The target is formate dehydrogenase from Gammaproteobacteria, possibly one domain of it, and the binder is a nanobody; each chain is numbered sequentially from its first residue.

Target sequence: MSHRTQNLIKMINQIADHTPLKDGDEKAAEVVAAHIQKFWAQPMRADIKHYLETDGSELNVLAAKAVRLL

Starting nanobody: QVQLQESGGGLVQAGGSLTLSCAVSGLTARLNAYGWFRQAPGKEREFVAAIRLIKGSKYYTDSVKGRFTISRDNAKNTVFLQMNSLKPEDTAVYYCAAREAKLGGGGLGPSDYQYWGQGTQVTVSS

Computed backbone of the complex, before any changes:
């Protein structure tokens, strides 16, 4: 696993950890996904999607839900 | 902010079976794995089994492969350890544990888990 992919995993888990869950997990996943679509370059989004497809094990549950929405 | 409570331990004869349960509550969305560990008197806590949550991959220490099965019920936030063909050397306090996703960490050892139950005693008589 590349150094860039490791950093992307760290970033999305941190985004997910700081996203409020008061409106439910699906709404929180939408918020995380919207952040990634707005602020991450296309190659970064492609890399994190590929990681979920091939492994995904270091994503937390909310982060994984968000990646599935990209 | 995750709480774990084990149940299902007890006294059983060699060759017997037990099912351990672990009720999980709190902020489970930050987790990425559950594990079972055990500790016999005078020994270090050792890894028994783990389940990674995203793909459902299961891992076992060699001495329990083919005899123990880890599983979970997503609807109830419950983790199970089915223990079959029990041996006296399986005697220990069994602990349920939960792991948060961490930077660069893919380990399943005791230091990789942040939340622990109080343990349940399993005693296997010969």
């Amino acid at each position: 696993m590349s150094h860039r992919t490791q950093n992307l995993i760290k970033m999305i888990n941190q985004i997910a950890d700081h996203t409020p869950l008061k409106d439910g997990d699906e709404k929180a996943a939408e918020v995380v996904a919207a952040h990634i679509q707005k602020f991450w370059a296309q190659p970064m989004r492609a890399d994190i999607k590929h990681y979920l497809e091939t492994d995904g094990s270091e994503l937390n549950v909310l982060a994984a839900k968000a990646v599935r929405l990209l | 902010q995750v709480q774990l409570q084990e149940s299902g331990g007890g006294l059983v004869q060699a060759g017997g079976s037990l099912t351990l349960s672990c009720a999980v509550s709190g902020l489970t969305a930050r987790l990425n794995a559950y594990g079972w560990f055990r500790q016999a008197p005078g020994k270090e806590r050792e890894f028994v089994a783990a389940i990674r949550l995203i793909k459902g991959s299961k891992y076992y220490t060699d001495s329990v492969k083919g005899r123990f099965t880890i599983s979970r019920d997503n609807a109830k936030n419950t983790v199970f350890l089915q223990m079959n063909s029990l041996k006296p050397e399986d005697t220990a306090v069994y602990y349920c544990a939960a792991r948060e996703a961490k930077l660069g960490g893919g380990g399943l050892g005791p230091s990789d888990y942040q939340y622990w139950g109080q343990g349940t005693q399993v005693t296997v008589s010969s």

Every structure and every binding effect described here comes from computation, not from an experiment.

What happens when serine in place of Ala29, in CDR1, is combined with valine in place of Ile54, in CDR2? The modelled interaction gets stronger, and this pair becomes the baseline. Position 29 keeps its backbone-to-backbone hydrogen bonds with target Val61 and Leu62. Ile54 lies against target Gly56, Leu59, Val61 and Ala64; Val54 gives up Val61 but gains a hydrogen bond from its own backbone to Arg68. The smaller side chain may let the loop settle closer, though the two substitutions are not separated.

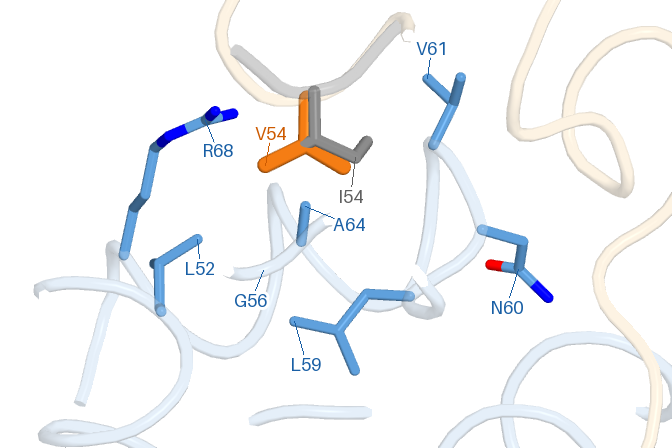
Valine in place of Ile54, with target residues Gly56, Leu59, Val61, Ala64 and Arg68 among those drawn; the old side chain is gray, the new one orange and the target blue. These views use one predicted model apiece and draw its polar contacts as dashes; the text follows the consensus of the predictions, so the two can differ.

From that baseline, how does a design with lysine in place of Ser29 and methionine in place of Arg52, in CDR2, compare? The modelled interaction gets weaker, so the baseline stays. Arg52 contacts target Ser57 and forms a salt bridge with Glu58. Methionine has no charge to offer Glu58, which probably costs something. The model does not place either new side chain reliably, so the share owed to Lys29 is unknown.

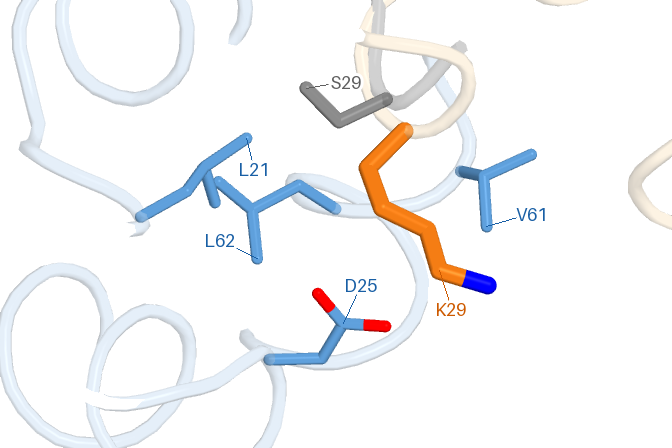
Lysine in place of Ser29, near target residues Leu21, Asp25, Val61 and Leu62.

What does proline in place of Ala101, in CDR3, do by itself? The modelled interaction gets much stronger, and Pro101 joins the baseline. Ala101 touches only target Asn60, whereas Pro101 reaches Asn13, Glu58 and Asn60. The neighboring Lys102 also gains a backbone hydrogen bond to Glu58. Proline's larger nonpolar surface likely fills space that alanine leaves open.

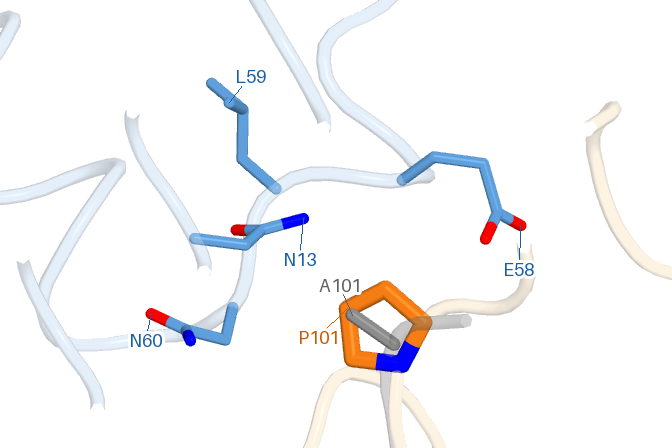
Proline in place of Ala101, with target residues Asn13, Glu58, Leu59 and Asn60.

Next come alanine in place of Asn32, in CDR1, and tyrosine in place of Gly105, in CDR3. Does the pair help? No: the modelled interaction gets much weaker, and the baseline is kept. The Asn32 side chain hydrogen-bonds to the backbone of target Ser57 and to Glu58; Ala32 can do neither and only grazes Ser57 and Leu59. Tyr105 finds no lasting partner on the target, and the binder's Arg52 trades its salt bridge with Glu58 for a hydrogen bond to Ser57. Losing asparagine's polar group is a likely cause, but Tyr105 could contribute.

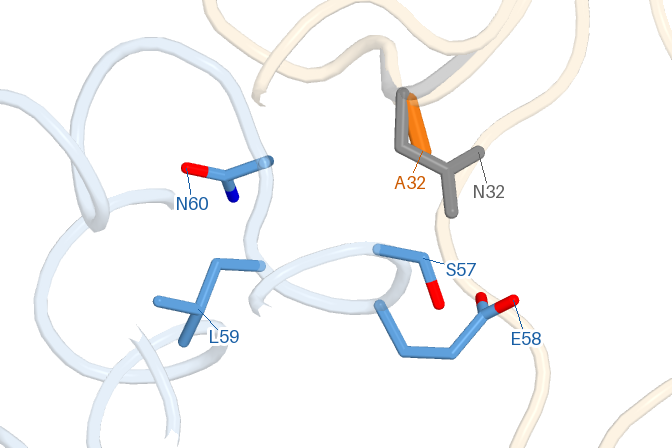
Alanine in place of Asn32, with target residues Ser57, Glu58, Leu59 and Asn60.

What if four residues change at once: methionine in place of Tyr34, in CDR1, and, in CDR3, lysine in place of Arg99, arginine in place of Glu100 and glutamate in place of Ser111? The modelled interaction gets stronger, and all four substitutions enter the baseline. On paper, contacts are lost: the salt bridge from Arg99 to target Glu58, the one from Arg30 to Asp17, and the hydrogen bond from Asn32 to Glu58. On the other side, Glu100 had placed a negative charge close to negative Asp17, and Arg100 removes that clash of charge. This may be part of the gain, but no single substitution can be credited.

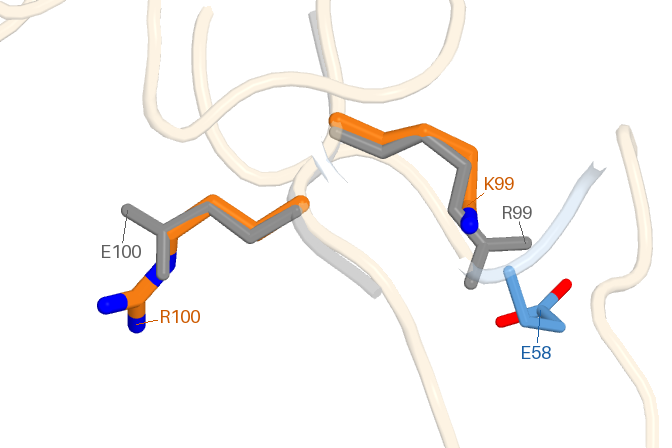
Lysine in place of Arg99 and arginine in place of Glu100, with target residue Glu58.

Would aspartate in place of Ser29 and proline in place of Asn32 suit CDR1? The modelled interaction gets much weaker, and the baseline holds. Residue 29 works through its backbone, bonded to target Val61 and Leu62, while Asn32 uses its side chain to bond the backbone of Ser57. Proline has no polar side chain to replace that bond. Since the new pose is unreliable, the effect of Asp29 cannot be read separately.

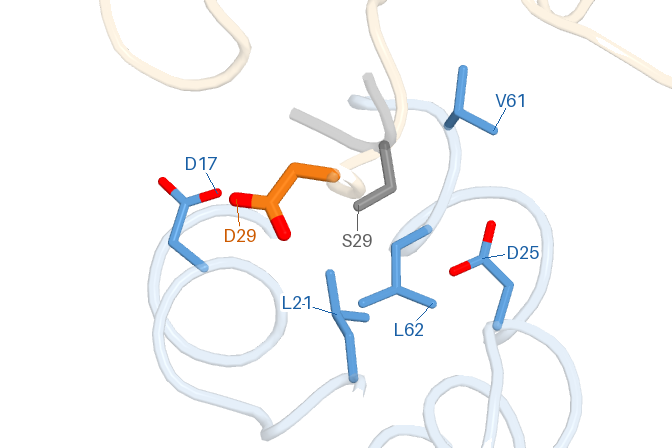
Aspartate in place of Ser29, laid onto the earlier design's pose, with target residues Asp17, Leu21, Asp25, Val61 and Leu62.

How does threonine in place of Lys55, in CDR2, fare on its own? The modelled interaction gets weaker, and Lys55 remains in the baseline. The lysine side chain hydrogen-bonds to the backbone of target Leu52 and Glu53 and lies along Asp55. Thr55 makes only slight contact with Asp55, probably because it is too short to reach the rest, and it carries no positive charge.

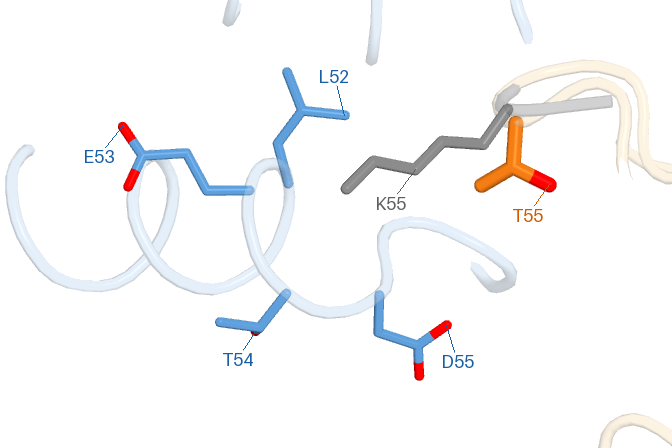
Threonine in place of Lys55, with target residues Leu52, Glu53, Thr54 and Asp55.

Can an aromatic residue serve at position 32, with phenylalanine in place of Asn32 as the only substitution? The modelled interaction gets much weaker, and the baseline is unchanged. Asn32 bonds to the backbone of target Ser57, and phenylalanine's side chain cannot hydrogen-bond in that way. The model is unsure where Phe32 goes, but here the loss belongs to this position alone.

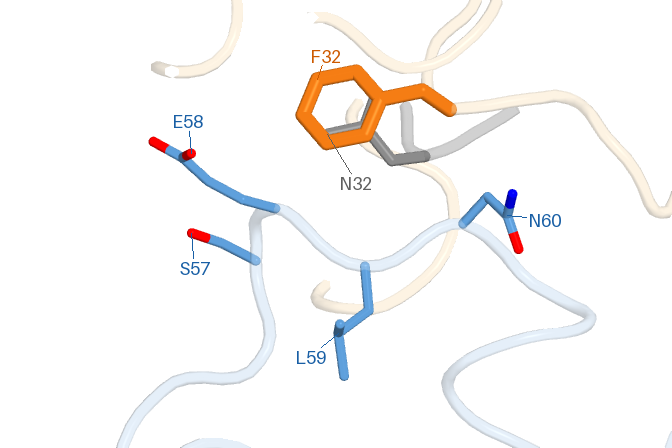
Phenylalanine in place of Asn32, with target residues Ser57, Glu58, Leu59 and Asn60.

And a larger ring in CDR2, tyrosine in place of Leu53? The modelled interaction gets much weaker, so Leu53 stays. Both leucine and tyrosine contact target Val61, so the direct contact does not explain the result. The change shows next door: Val54 loses Leu59, Ala64 and its backbone bond to Arg68. Tyrosine's bulk may push the loop out of place.

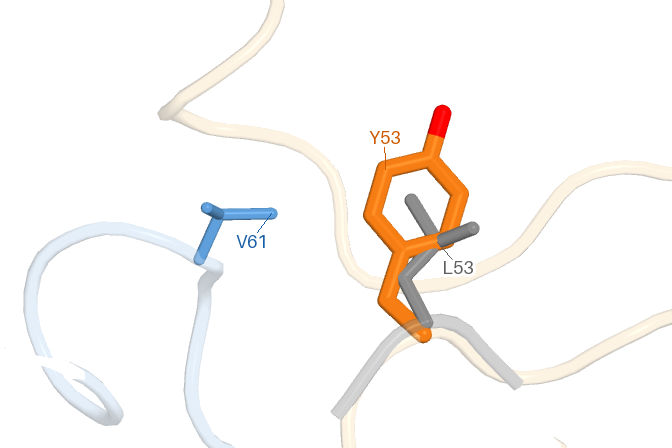
Tyrosine in place of Leu53, with target residue Val61.

Does a gentler change at that position, valine in place of Leu53, work alongside lysine in place of Ser29? The modelled interaction gets much weaker, and neither is kept. Leu53 covers target Val61, and the shorter valine may cover it less well. Neither new residue is placed with confidence, however, and the two effects cannot be divided.

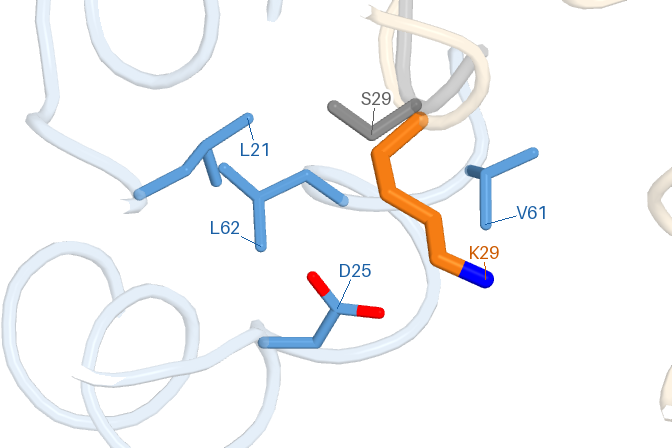
Lysine in place of Ser29, with target residues Leu21, Asp25, Val61 and Leu62.

What does the baseline lose or gain with threonine in place of Pro101? The modelled interaction gets much weaker, and Pro101 stays. Thr101 still meets target Asn13 but drops Glu58 and Asn60, and Val54 loses its backbone bond to Arg68. New contacts appear in CDR1, where Leu27 and Arg30 reach Leu21 and Arg30 bonds the backbone of Thr19, yet they do not make up for it. Proline's nonpolar ring seems to suit this spot better than a polar side chain.

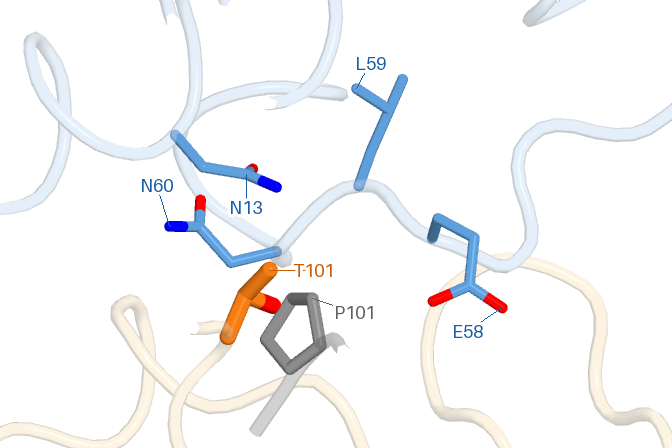
Threonine in place of Pro101, with target residues Asn13, Glu58, Leu59 and Asn60.

Consider a design spread over three loops: glutamine in place of Asn32, tyrosine in place of Val54, histidine in place of Lys102 and threonine in place of Gly106. Is it an improvement? The modelled interaction gets much weaker, and the baseline stands. At stake are Asn32's bond to the backbone of target Ser57, Val54's contacts with Gly56, Leu59 and Ala64, and the backbone bonds from Val54 to Arg68 and from Lys102 to Glu58. Tyrosine may be too large for the place valine fills, but with no dependable pose the blame cannot be assigned.

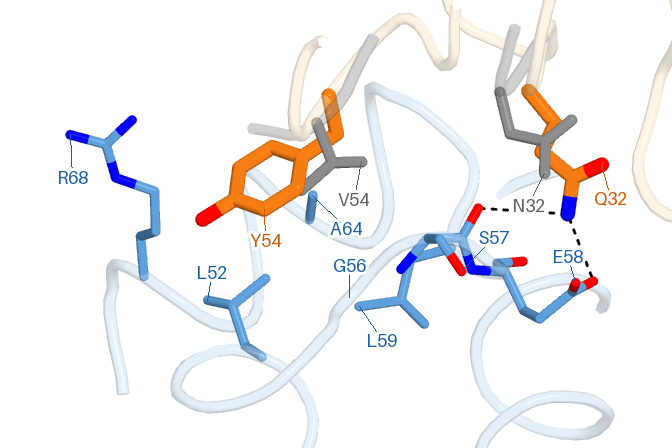
Tyrosine in place of Val54 and glutamine in place of Asn32, with target residues including Ser57, Glu58, Leu59, Ala64 and Arg68.

What about leucine in place of Gly107 and alanine in place of Leu108, both in CDR3? The modelled interaction gets stronger, and both enter the baseline. Neither position has a lasting contact with the target before or after, and Val54 even loses its contact with Gly56. The contacts do not explain this gain.

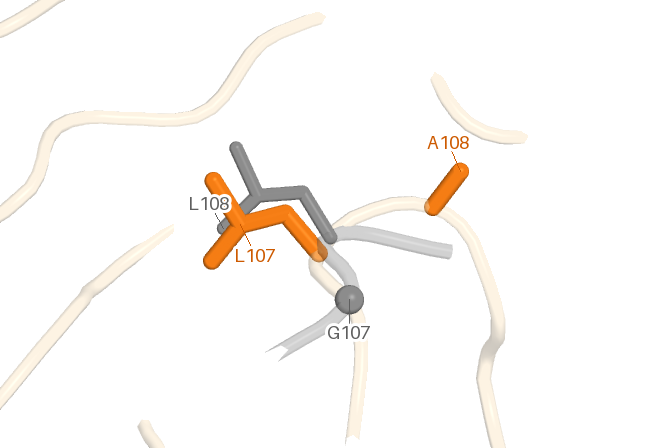
Leucine in place of Gly107 and alanine in place of Leu108, with no target residue close enough to be drawn.

Do two larger nonpolar side chains help, isoleucine in place of Ser29 and tryptophan in place of Leu103, in CDR3? The modelled interaction gets weaker, and the baseline is retained. Ile29 keeps the backbone bonds and adds contacts with target Leu21, Asp25 and Val61. Trp103, however, keeps only Gln6 and Lys10, where Leu103 also touches Ile9 and Glu58. Tryptophan may be too bulky here, though the pair is not separated.

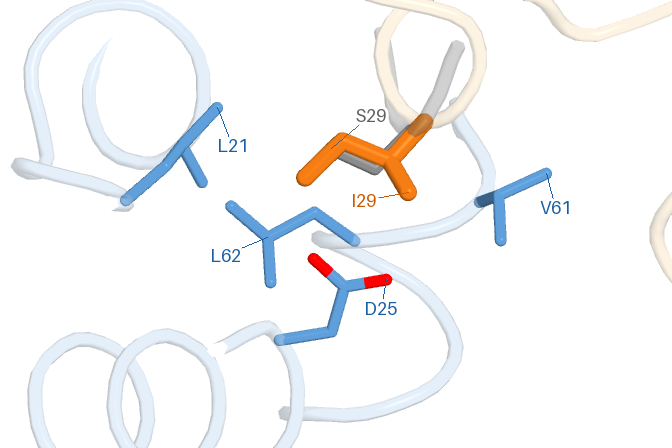
Isoleucine in place of Ser29, with target residues Leu21, Asp25, Val61 and Leu62.

How does arginine do at two positions, in place of Ser29 and in place of Lys55? The modelled interaction gets much weaker, and neither arginine is carried forward. Yet the contacts look richer: Arg29 keeps the backbone bonds and adds target Leu21, Arg55 keeps lysine's bonds and adds the backbone of Asp55, and Arg30 forms a salt bridge with Asp17. Nothing in these contacts accounts for the drop.

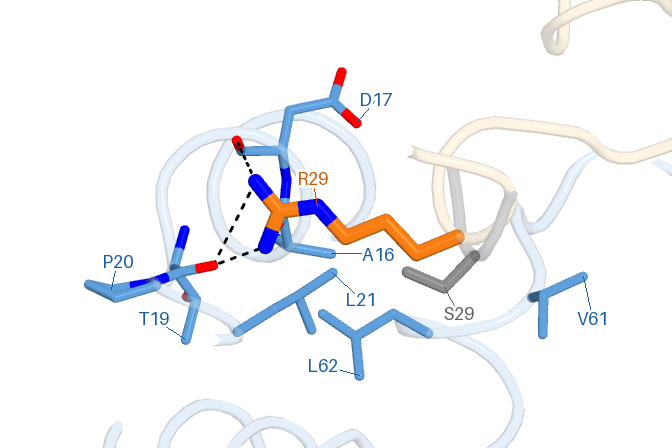
Arginine in place of Ser29, with target residues including Asp17, Leu21, Val61 and Leu62.

Finally, what follows from valine in place of Arg100 and tyrosine in place of Pro101? The modelled interaction gets much weaker, and the baseline survives. In the current baseline Arg100 forms a salt bridge with target Asp17, which uncharged valine cannot make. Tyr101 touches Ile9, Lys10, Asn13 and Glu58 but loses Asn60. Elsewhere, Asn32 shifts its bond from the backbone of Ser57 to that of Glu58, and the backbone bonds of Val54 and Lys102 vanish. The lost charge pair is a plausible cause, not a proven one.

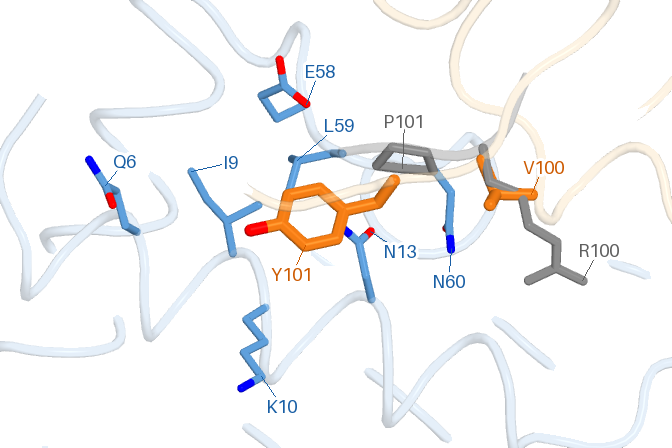
Tyrosine in place of Pro101 and valine in place of Arg100, with target residues including Ile9, Lys10, Asn13, Glu58 and Asn60.

The best design is therefore the baseline carrying Ser29, Met34, Val54, Lys99, Arg100, Pro101, Leu107, Ala108 and Glu111. Its modelled interaction is much stronger than that of the starting nanobody.

Final nanobody: QVQLQESGGGLVQAGGSLTLSCAVSGLTSRLNAMGWFRQAPGKEREFVAAIRLVKGSKYYTDSVKGRFTISRDNAKNTVFLQMNSLKPEDTAVYYCAAKRPKLGGGLAGPEDYQYWGQGTQVTVSS

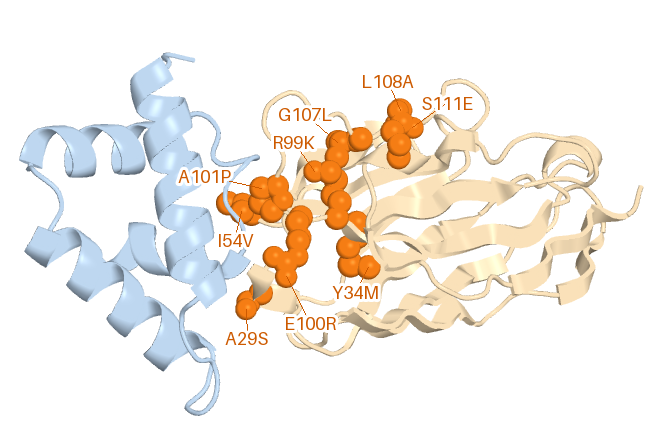
The whole final complex, with the target pale blue, the binder pale orange and the side chains that differ from the start shown as orange spheres.

What, then, does this target want from a binder? The predictions favor a compact nonpolar residue at 101, where proline does better than alanine or threonine, each compared alone; tyrosine also fails, but together with the loss of Arg100. They favor asparagine at 32, whose side chain bonds the backbone of target Ser57: phenylalanine fails alone, and alanine, proline and glutamine fail in company. At 53, leucine is preferred over tyrosine, and probably over valine. At 55, a long, positively charged lysine beats threonine; arginine is tested only beside Arg29, so its failure stays open.

Other lessons are less certain. Positive charge at 52 and 100 suits target Glu58 and Asp17, and a negative charge near Asp17 looks unwise, but these positions never change alone. Small valine at 54 and leucine at 103 seem preferable to large aromatic rings. Serine at 29 outlasts every replacement tried, always in combinations, while its backbone does the bonding. The gain with Leu107 and Ala108 is a reminder that contacts do not explain everything, and Arg29 with Arg55 shows that adding contacts does not guarantee a stronger predicted interaction.